The target is a T9SS type A sorting domain-containing protein from Flavobacterium, possibly just one domain of it.

Target sequence: MSFDVQVAIALSPNPSNGELIKINSNLELDVIELYAVNGQLVQKIEQPTRVGEVYELKNLEKGFYLAKITTGAQSVIKKIIVQ

Starting nanobody, numbered sequentially along the chain: QVQLQESGGGLVQAGGSLRLSCAASGTTSRIIYMGWYRQAPGKQREWVAGIMPSGITFYADFVKGRFTISRDNAKNTVFLQMNSLKPEDTAVYYCNRDAEDDFGKPAPWGKGTQVTVSS

Modelled complex:
């Protein structure tokens, strides 16, 4: 059975008002990169801090973001909607 | 309703190449992200590559430079050029998209296109 990183990382709430978005995962995440719809990298969080199984994204402006989340040799793309 | 149609799959020997296409049809708003995904038997669907209107591209680490995503902005069509194919690339490949007027809503999956890489 192969491991599926896409299923092991979940974001809530999504859509969000941007104050706090929780990334739920028991994986050790190495990098979180947030890209705006125009492709601009708007945040890069290296070695993000986990409390329990939760990583936190805070104070995002309204918009659509792609989060590229890297763990070990794998990466996933998650969509984030702030409205 | 937007419908996505994948094409270009087939049977190929290891080391070979295939070019997949993803066409959107029906009433659409501006597409702001297109992605390729794949699902092998008994496995969960996994992300492969993505592209934004700006032309910026994203790739899963397992791609290792072997695949290239591109798009025709005028036609809402996305391509996946797959080179140096390996047996572990065998899967049904799907595309999916996000658009301005359905932001945050799940888009339905298409039927996909089968890619089979023989050793």
């Amino acid at each position: 059975m192969s491991f599926d990183v896409q299923v092991a990382i979940a974001l809530s709430p999504n859509p969000s008002n941007g104050e706090l978005i929780k990334i739920n995962s028991n994986l050790e995440l190495d990098v979180i990169e947030l890209y705006a719809v125009n492709g601009q990298l708007v945040q890069k969080i290296e070695q993000p801090t986990r409390v329990g199984e939760v990583y936190e994204l805070k104070n995002l402006e309204k918009g659509f973001y792609l989060a590229k989340i890297t763990t070990g040799a794998q990466s996933v793309i998650k969509k984030i909607i702030v409205q | 309703q937007v419908q996505l149609q994948e094409s270009g799959g087939g049977l190929v020997q290891a080391g070979g190449s295939l070019r997949l296409s993803c066409a959107a049809s029906g009433t659409t708003s501006r597409i702001i992200y297109m992605g390729w995904y794949r699902q092998a038997p008994g496995k969960q669907r996994e992300w492969v590559a993505g592209i934004m209107p700006s032309g910026i591209t994203f790739y899963a680490d397992f791609v290792k430079g072997r695949f290239t995503i591109s798009r025709d902005n005028a036609k809402n069509t996305v391509f996946l050029q797959m080179n140096s194919l390996k047996p572990e690339d065998t899967a049904v490949y799907y595309c999916n998209r996000d658009a301005e007027d359905d932001f945050g809503k799940p888009a339905p999956w298409g039927k996909g296109t089968q890619v089979t890489v023989s050793s």

Every structure and outcome here reflects a computational model's reading of the interface, and none is an experimental measurement.

The first design combines Y33S in CDR1 with D98H in CDR3 and is predicted to bind worse than the starting nanobody. Binder Tyr33 rests on target Leu66, and binder Asp98 forms a salt bridge with target Lys79. The substitutions remove a ring and a negative charge, and either loss could matter. The variant cannot be placed reliably, so the starting sequence remains the working design.

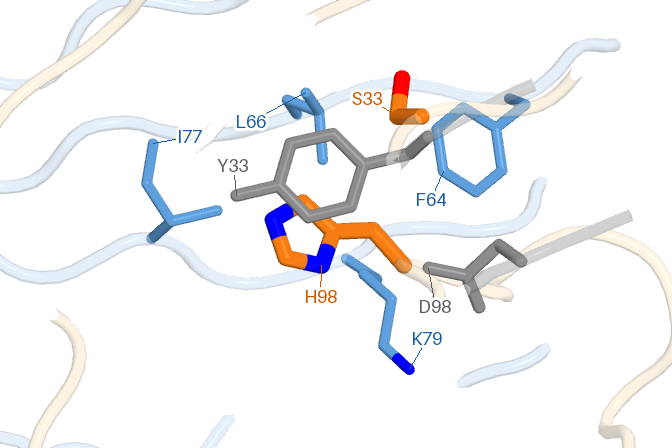
D98H and Y33S overlaid on the earlier pose near target Leu66 and Lys79, with old side chains gray, new ones orange and target residues blue. Only one of the repeated predictions is pictured each time, with dashes for its possible hydrogen bonds; a bond that most other predictions lack is treated as absent in the text.

Together, F58M, D98N and F103I are predicted to weaken binding. In the working design, Phe58 in CDR2 lies against target Tyr35 and Leu66, and Phe103 in CDR3 against target Phe64 and Ile81. Both rings go, and asparagine keeps aspartate's shape without its charge. With the pose uncertain, I cannot separate these effects.

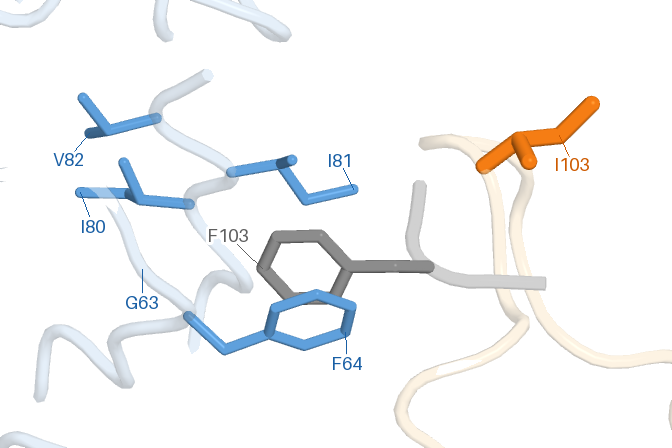
F103I beside target Phe64 and Ile81.

With I32V and F103M, predicted affinity is lower. Binder Ile32 and Phe103 both contact target Phe64, so shortening one and making the other flexible may loosen the hold on that ring. No dependable pose is available to check this.

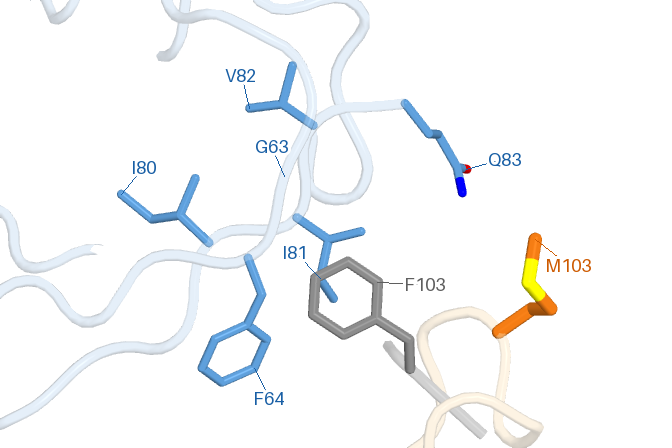
F103M overlaid on the earlier pose, near target Phe64 and Ile81.

Y33F with Y59F is predicted to be harmless, but offers no gain and is not kept. Binder Phe33 still covers target Leu66, suggesting that the hydroxyl is dispensable here, and CDR2 position 59 stays at the fringe near target Lys68. Binder Met52 picks up target Gly39, while Ile32 leaves target Phe64 and Ser54 loses its hydrogen bond to the target's Asn38 backbone.

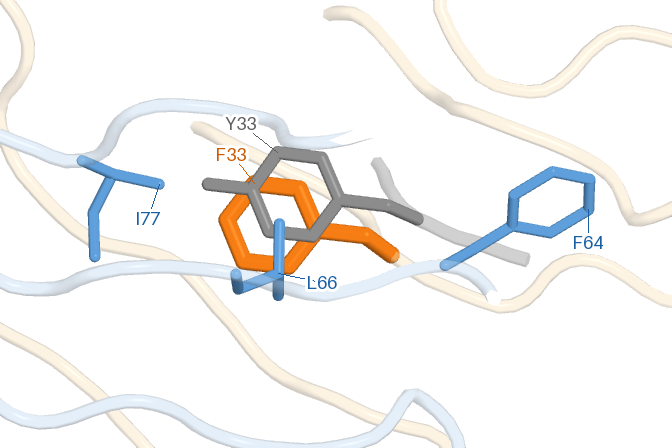
Y33F with target Phe64, Leu66 and Ile77.

The design carrying D98K and F103I is expected to be a weaker binder. Its placement is unresolved, but lysine would put a positive charge where the binder's aspartate pairs with target Lys79. Repulsion is plausible, although the ring at binder position 103 is lost too.

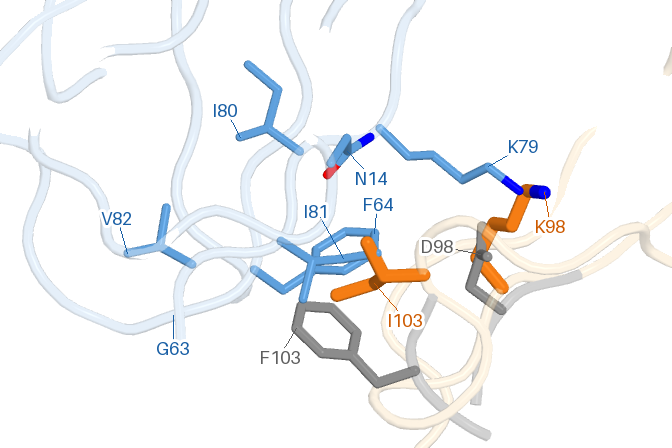
F103I and D98K overlaid on the earlier pose, near target Phe64, Lys79 and Ile81.

Y33D plus F103E is predicted to be harmful. Two binder rings that cover target Leu66, Phe64 and Ile81 become carboxylates. Burying charge against such greasy side chains is costly, a likely explanation even though the model settles on no clear arrangement.

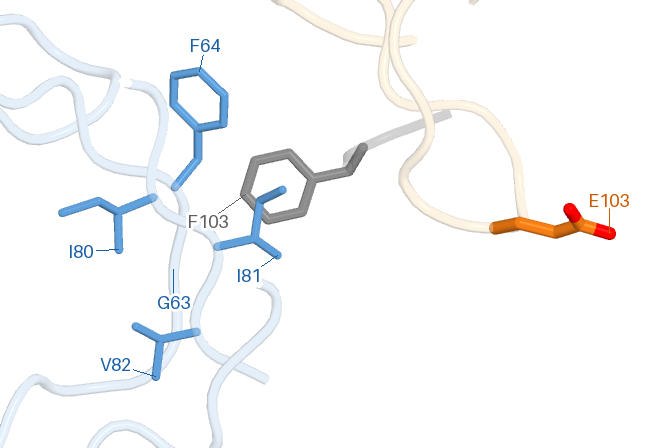
F103E overlaid on the earlier pose, near target Phe64 and Ile81.

I32Y and F103W leave predicted affinity about the same. Both enlarge binder side chains that touch target Phe64, and both supply aromatic surface. The pose is too uncertain to show whether the extra bulk fits, and the working design stands.

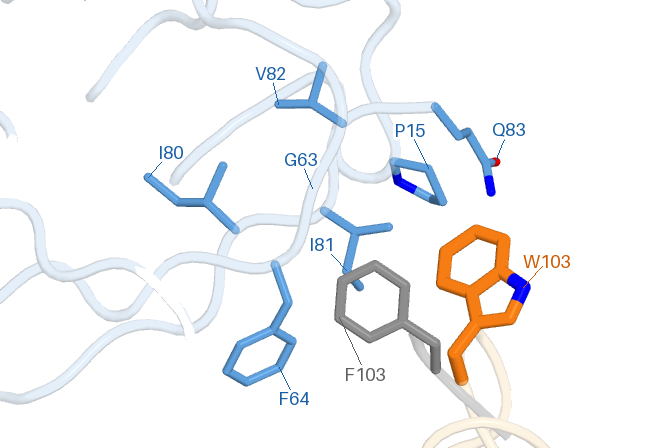
F103W overlaid on the earlier pose, near target Pro15, Phe64 and Ile81.

A design with Y33W, F58V and F103W is predicted to bind about as well as the working design. Binder Trp33 reaches target Ile77 as well as Leu66. Trp103 spreads over target Val37, Phe64, Leu66, Lys79 and Ile81 and hydrogen-bonds to the Ile80 backbone, while binder Asp61 gains a salt bridge to target Lys68. The smaller Val58 keeps target Tyr35 but loses Leu66. The broader contact brings no net predicted benefit, and nothing is carried forward.

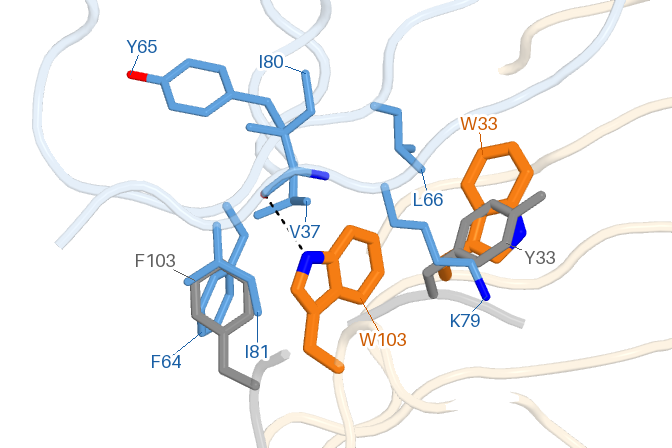
F103W and Y33W among target Val37, Phe64, Leu66, Lys79 and Ile80.

Predicted affinity is lower for I32A with Y33R. Alanine removes most of the binder side chain that meets target Phe64, and arginine brings charge to the spot over target Leu66. I suspect CDR1 loses hydrophobic complementarity, but there is no trustworthy structure to confirm it.

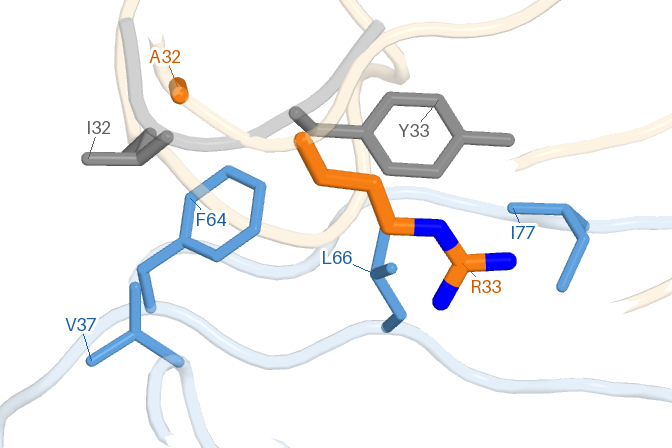
Y33R and I32A overlaid on the earlier pose, near target Phe64 and Leu66.

In CDR2, M52W and S54H are predicted to weaken binding. The binder's flexible Met52 fits against target Val37 and Leu66, and its small Ser54 hydrogen-bonds to the backbone of target Asn38. Two rigid rings may crowd this loop, though their placement is uncertain.

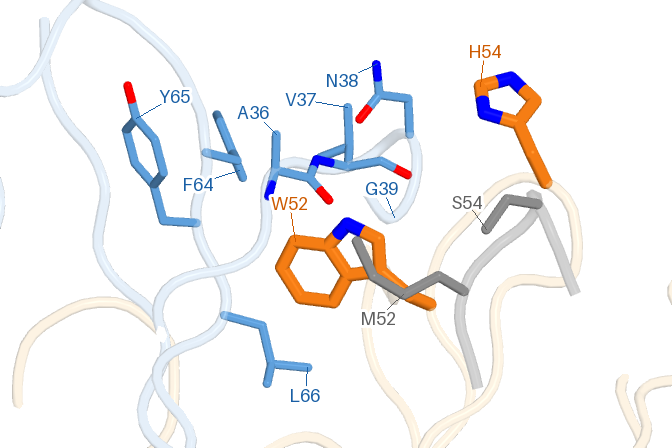
M52W and S54H near target Val37, Asn38 and Leu66.

The pair I56R and G104D is predicted to bind better. In CDR2, Ile56 contacts only target Gly39, whereas Arg56 also lies along target Tyr35 and hydrogen-bonds to the Gly39 backbone. Arginine suits such a site, with a long stem for the ring and a polar tip for the backbone. In CDR3, Asp104 just grazes target Asn14, where glycine had no steady contact, and Glu100 gains target Phe64. The contacts point toward Arg56 without isolating it, and both substitutions enter the working design.

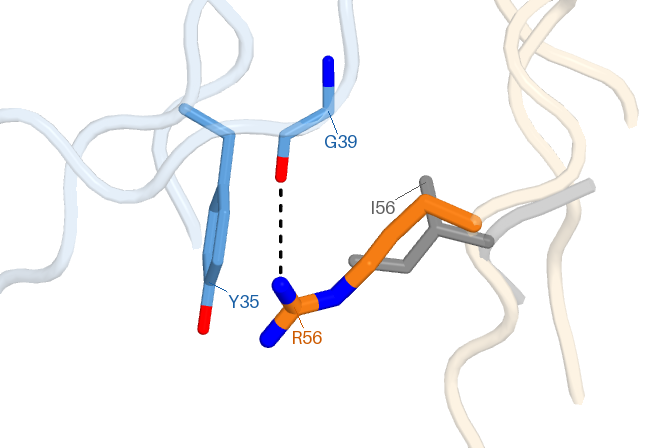
I56R with target Tyr35 and Gly39.

Y33F, S54N and E100D are together predicted to be very harmful. In the updated working design, Tyr33 contacts target Leu66 and Ile77, Ser54 bonds to the target's Asn38 backbone, and Glu100 leans on target Phe64. Y33F was tolerated earlier, so the bulkier residue at 54 and the shorter one at 100 are likelier causes, though no reliable pose emerges.

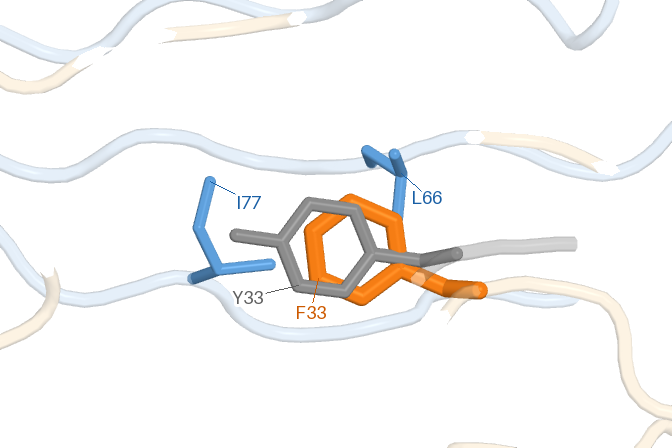
Y33F beside target Leu66 and Ile77.

With Y33F, S54D and D102Y, the nanobody is expected to be a much weaker binder, and its position on the target is ill defined. Binder Asp102 only skims target Lys79, although its charge could still help. Aspartate at binder position 54 cannot donate a side-chain hydrogen bond as serine can, which may spoil the contact with target Asn38.

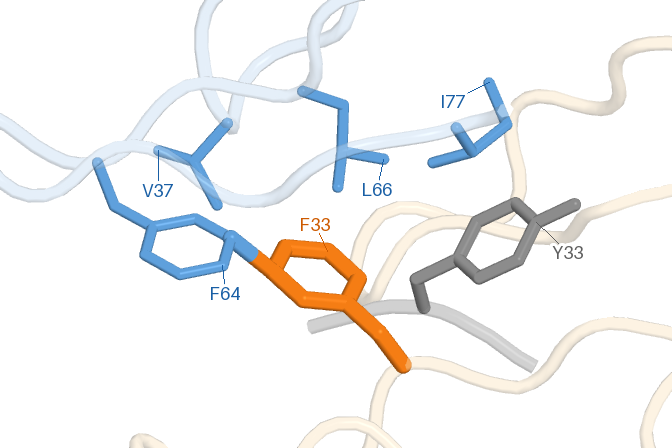
Y33F near target Val37, Phe64, Leu66 and Ile77.

F58H combined with A99K is predicted to bind far worse. Histidine offers target Tyr35 a more polar partner than the binder's Phe58. The backbone of Ala99 in CDR3 hydrogen-bonds to target Lys79, so lysine there would bring like charges close. Both explanations are tentative without a settled pose.

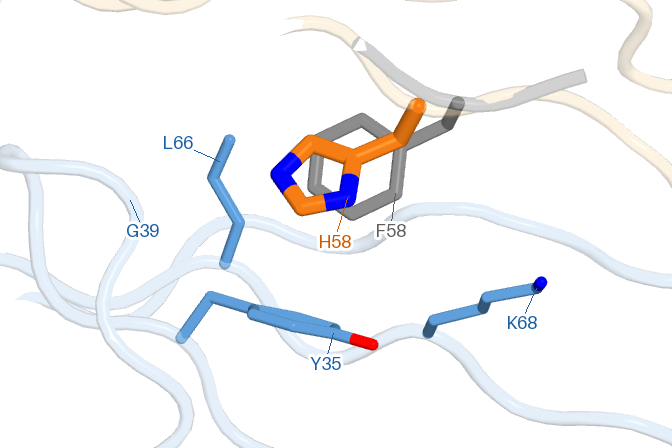
F58H near target Tyr35, Leu66 and Lys68.

F58L and F103M are predicted to strengthen binding greatly, and both are kept. Binder Leu58 preserves the nonpolar contact with target Tyr35. Phe103 had been lying on target Pro15 and Ile81, whereas Met103 meets target Phe64 and makes a backbone hydrogen bond to Lys79. Binder Glu100 loses its contact with that phenylalanine. CDR3 may be seated better, but F103M was part of an unfavorable design with I32V, so its value may depend on context, or Leu58 may supply the gain.

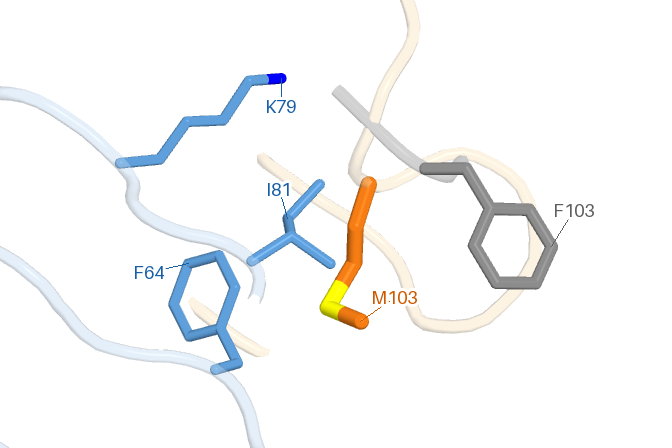
F103M with the old binder overlaid on the new pose, near target Phe64, Lys79 and Ile81.

Predicted affinity is higher with P53S, Y59I and D98E. Binder Glu98 keeps the salt bridge to target Lys79, now with a longer reach. In CDR2, Ser53 remains marginal at target Val37, and Ile59 merely brushes target Lys68, without the backbone hydrogen bond Tyr59 made. Binder Met52 gains target Tyr35, Ser54 bonds to the target's Gly39 backbone, and the Ala99 backbone bonds to target Lys79, while Ile32 and Met103 leave target Phe64. Small loop adjustments may explain the gain, and all three substitutions join the working design.

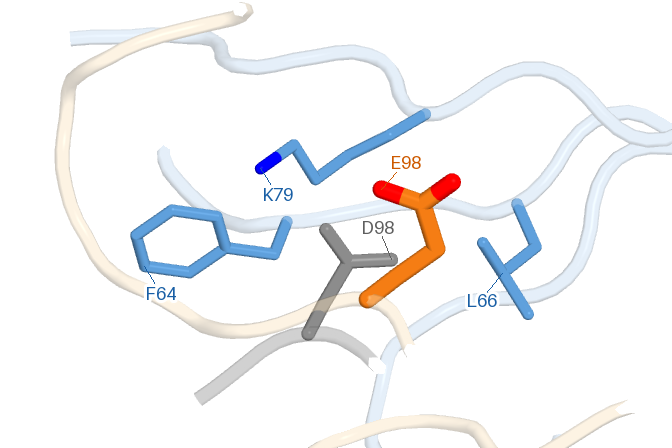
D98E with target Phe64, Leu66 and Lys79.

S54D with E98R is predicted to weaken binding sharply. The nanobody adopts a different pose, with Asp54 loosely near target Lys79 and Arg98 against target Val37 and Leu66. The serine's hydrogen bonds to target Asn38 and Gly39 are gone, as is the salt bridge from position 98. Losing these polar anchors together probably destabilizes the earlier arrangement.

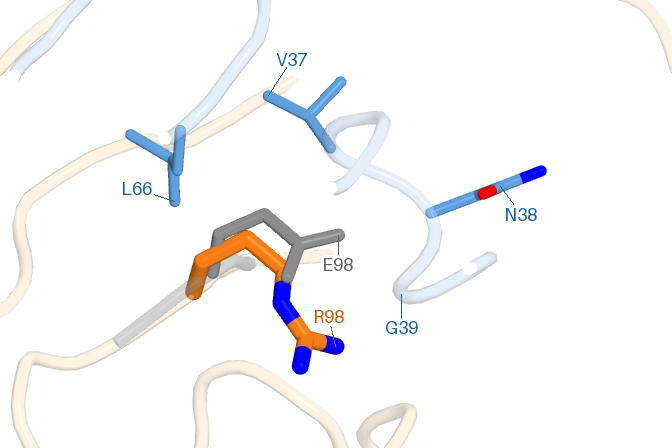
E98R with the old binder overlaid on the new pose, near target Val37 and Leu66.

The design with R56F, A99W and E100W is predicted to bind much worse. Binder Phe56 still covers target Tyr35 and Gly39 but cannot make arginine's hydrogen bond. Trp99 loses the backbone bond to target Lys79, and both tryptophans make only glancing contact with target Phe64. Binder Ser54 also loses its bond to target Gly39. A regained salt bridge from binder Asp61 to target Lys68 apparently cannot compensate.

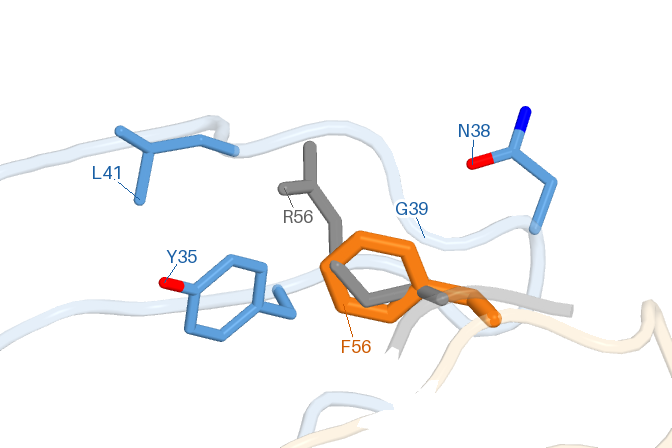
R56F with target Tyr35, Asn38, Gly39 and Leu41.

The best design carries P53S, I56R, F58L, Y59I, D98E, F103M and G104D. It has a confidently modelled interface and is predicted to bind far better than the start.

Final sequence: QVQLQESGGGLVQAGGSLRLSCAASGTTSRIIYMGWYRQAPGKQREWVAGIMSSGRTLIADFVKGRFTISRDNAKNTVFLQMNSLKPEDTAVYYCNREAEDDMDKPAPWGKGTQVTVSS

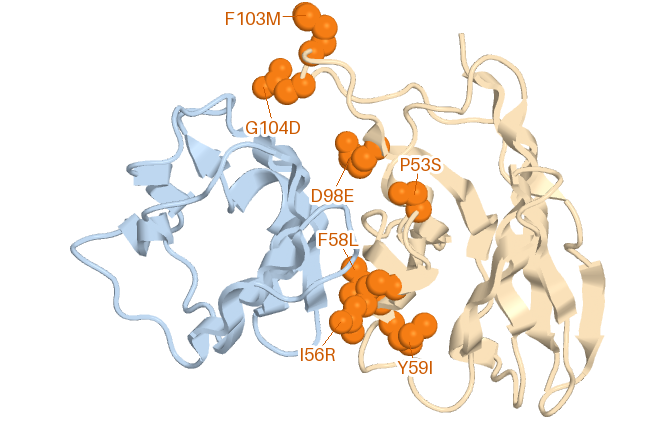
The whole final complex, with the target pale blue, the binder pale orange and side chains that differ from the start as orange spheres.

The predictions favor a binder that covers the target's nonpolar strand surface and anchors itself at two polar sites. At target Lys79, they favor an acidic residue at binder position 98, supported by backbone hydrogen bonds from Ala99 and Met103. At the target's Asn38–Gly39 loop, they favor a small serine at 54 and an arginine at 56, both bonding to the backbone.

Between these anchors, the favored binder has an aromatic residue at 33 over target Leu66 and Ile77, a flexible Met52 against target Tyr35, Val37 and Leu66, and a leucine at 58 on target Tyr35. Binder Ile32 meets target Val37 and Lys79, Glu100 leans on target Phe64, and framework Trp47 covers target Lys68, Ser75 and Ile77.

The predictions disfavor removing or reversing the charge at binder position 98, placing small polar or charged residues at 33, replacing Ser54, and enlarging Ala99. Extra aromatic bulk brings no predicted gain in any combination tried. Since every design changes several residues at once, these preferences are inferences from combinations.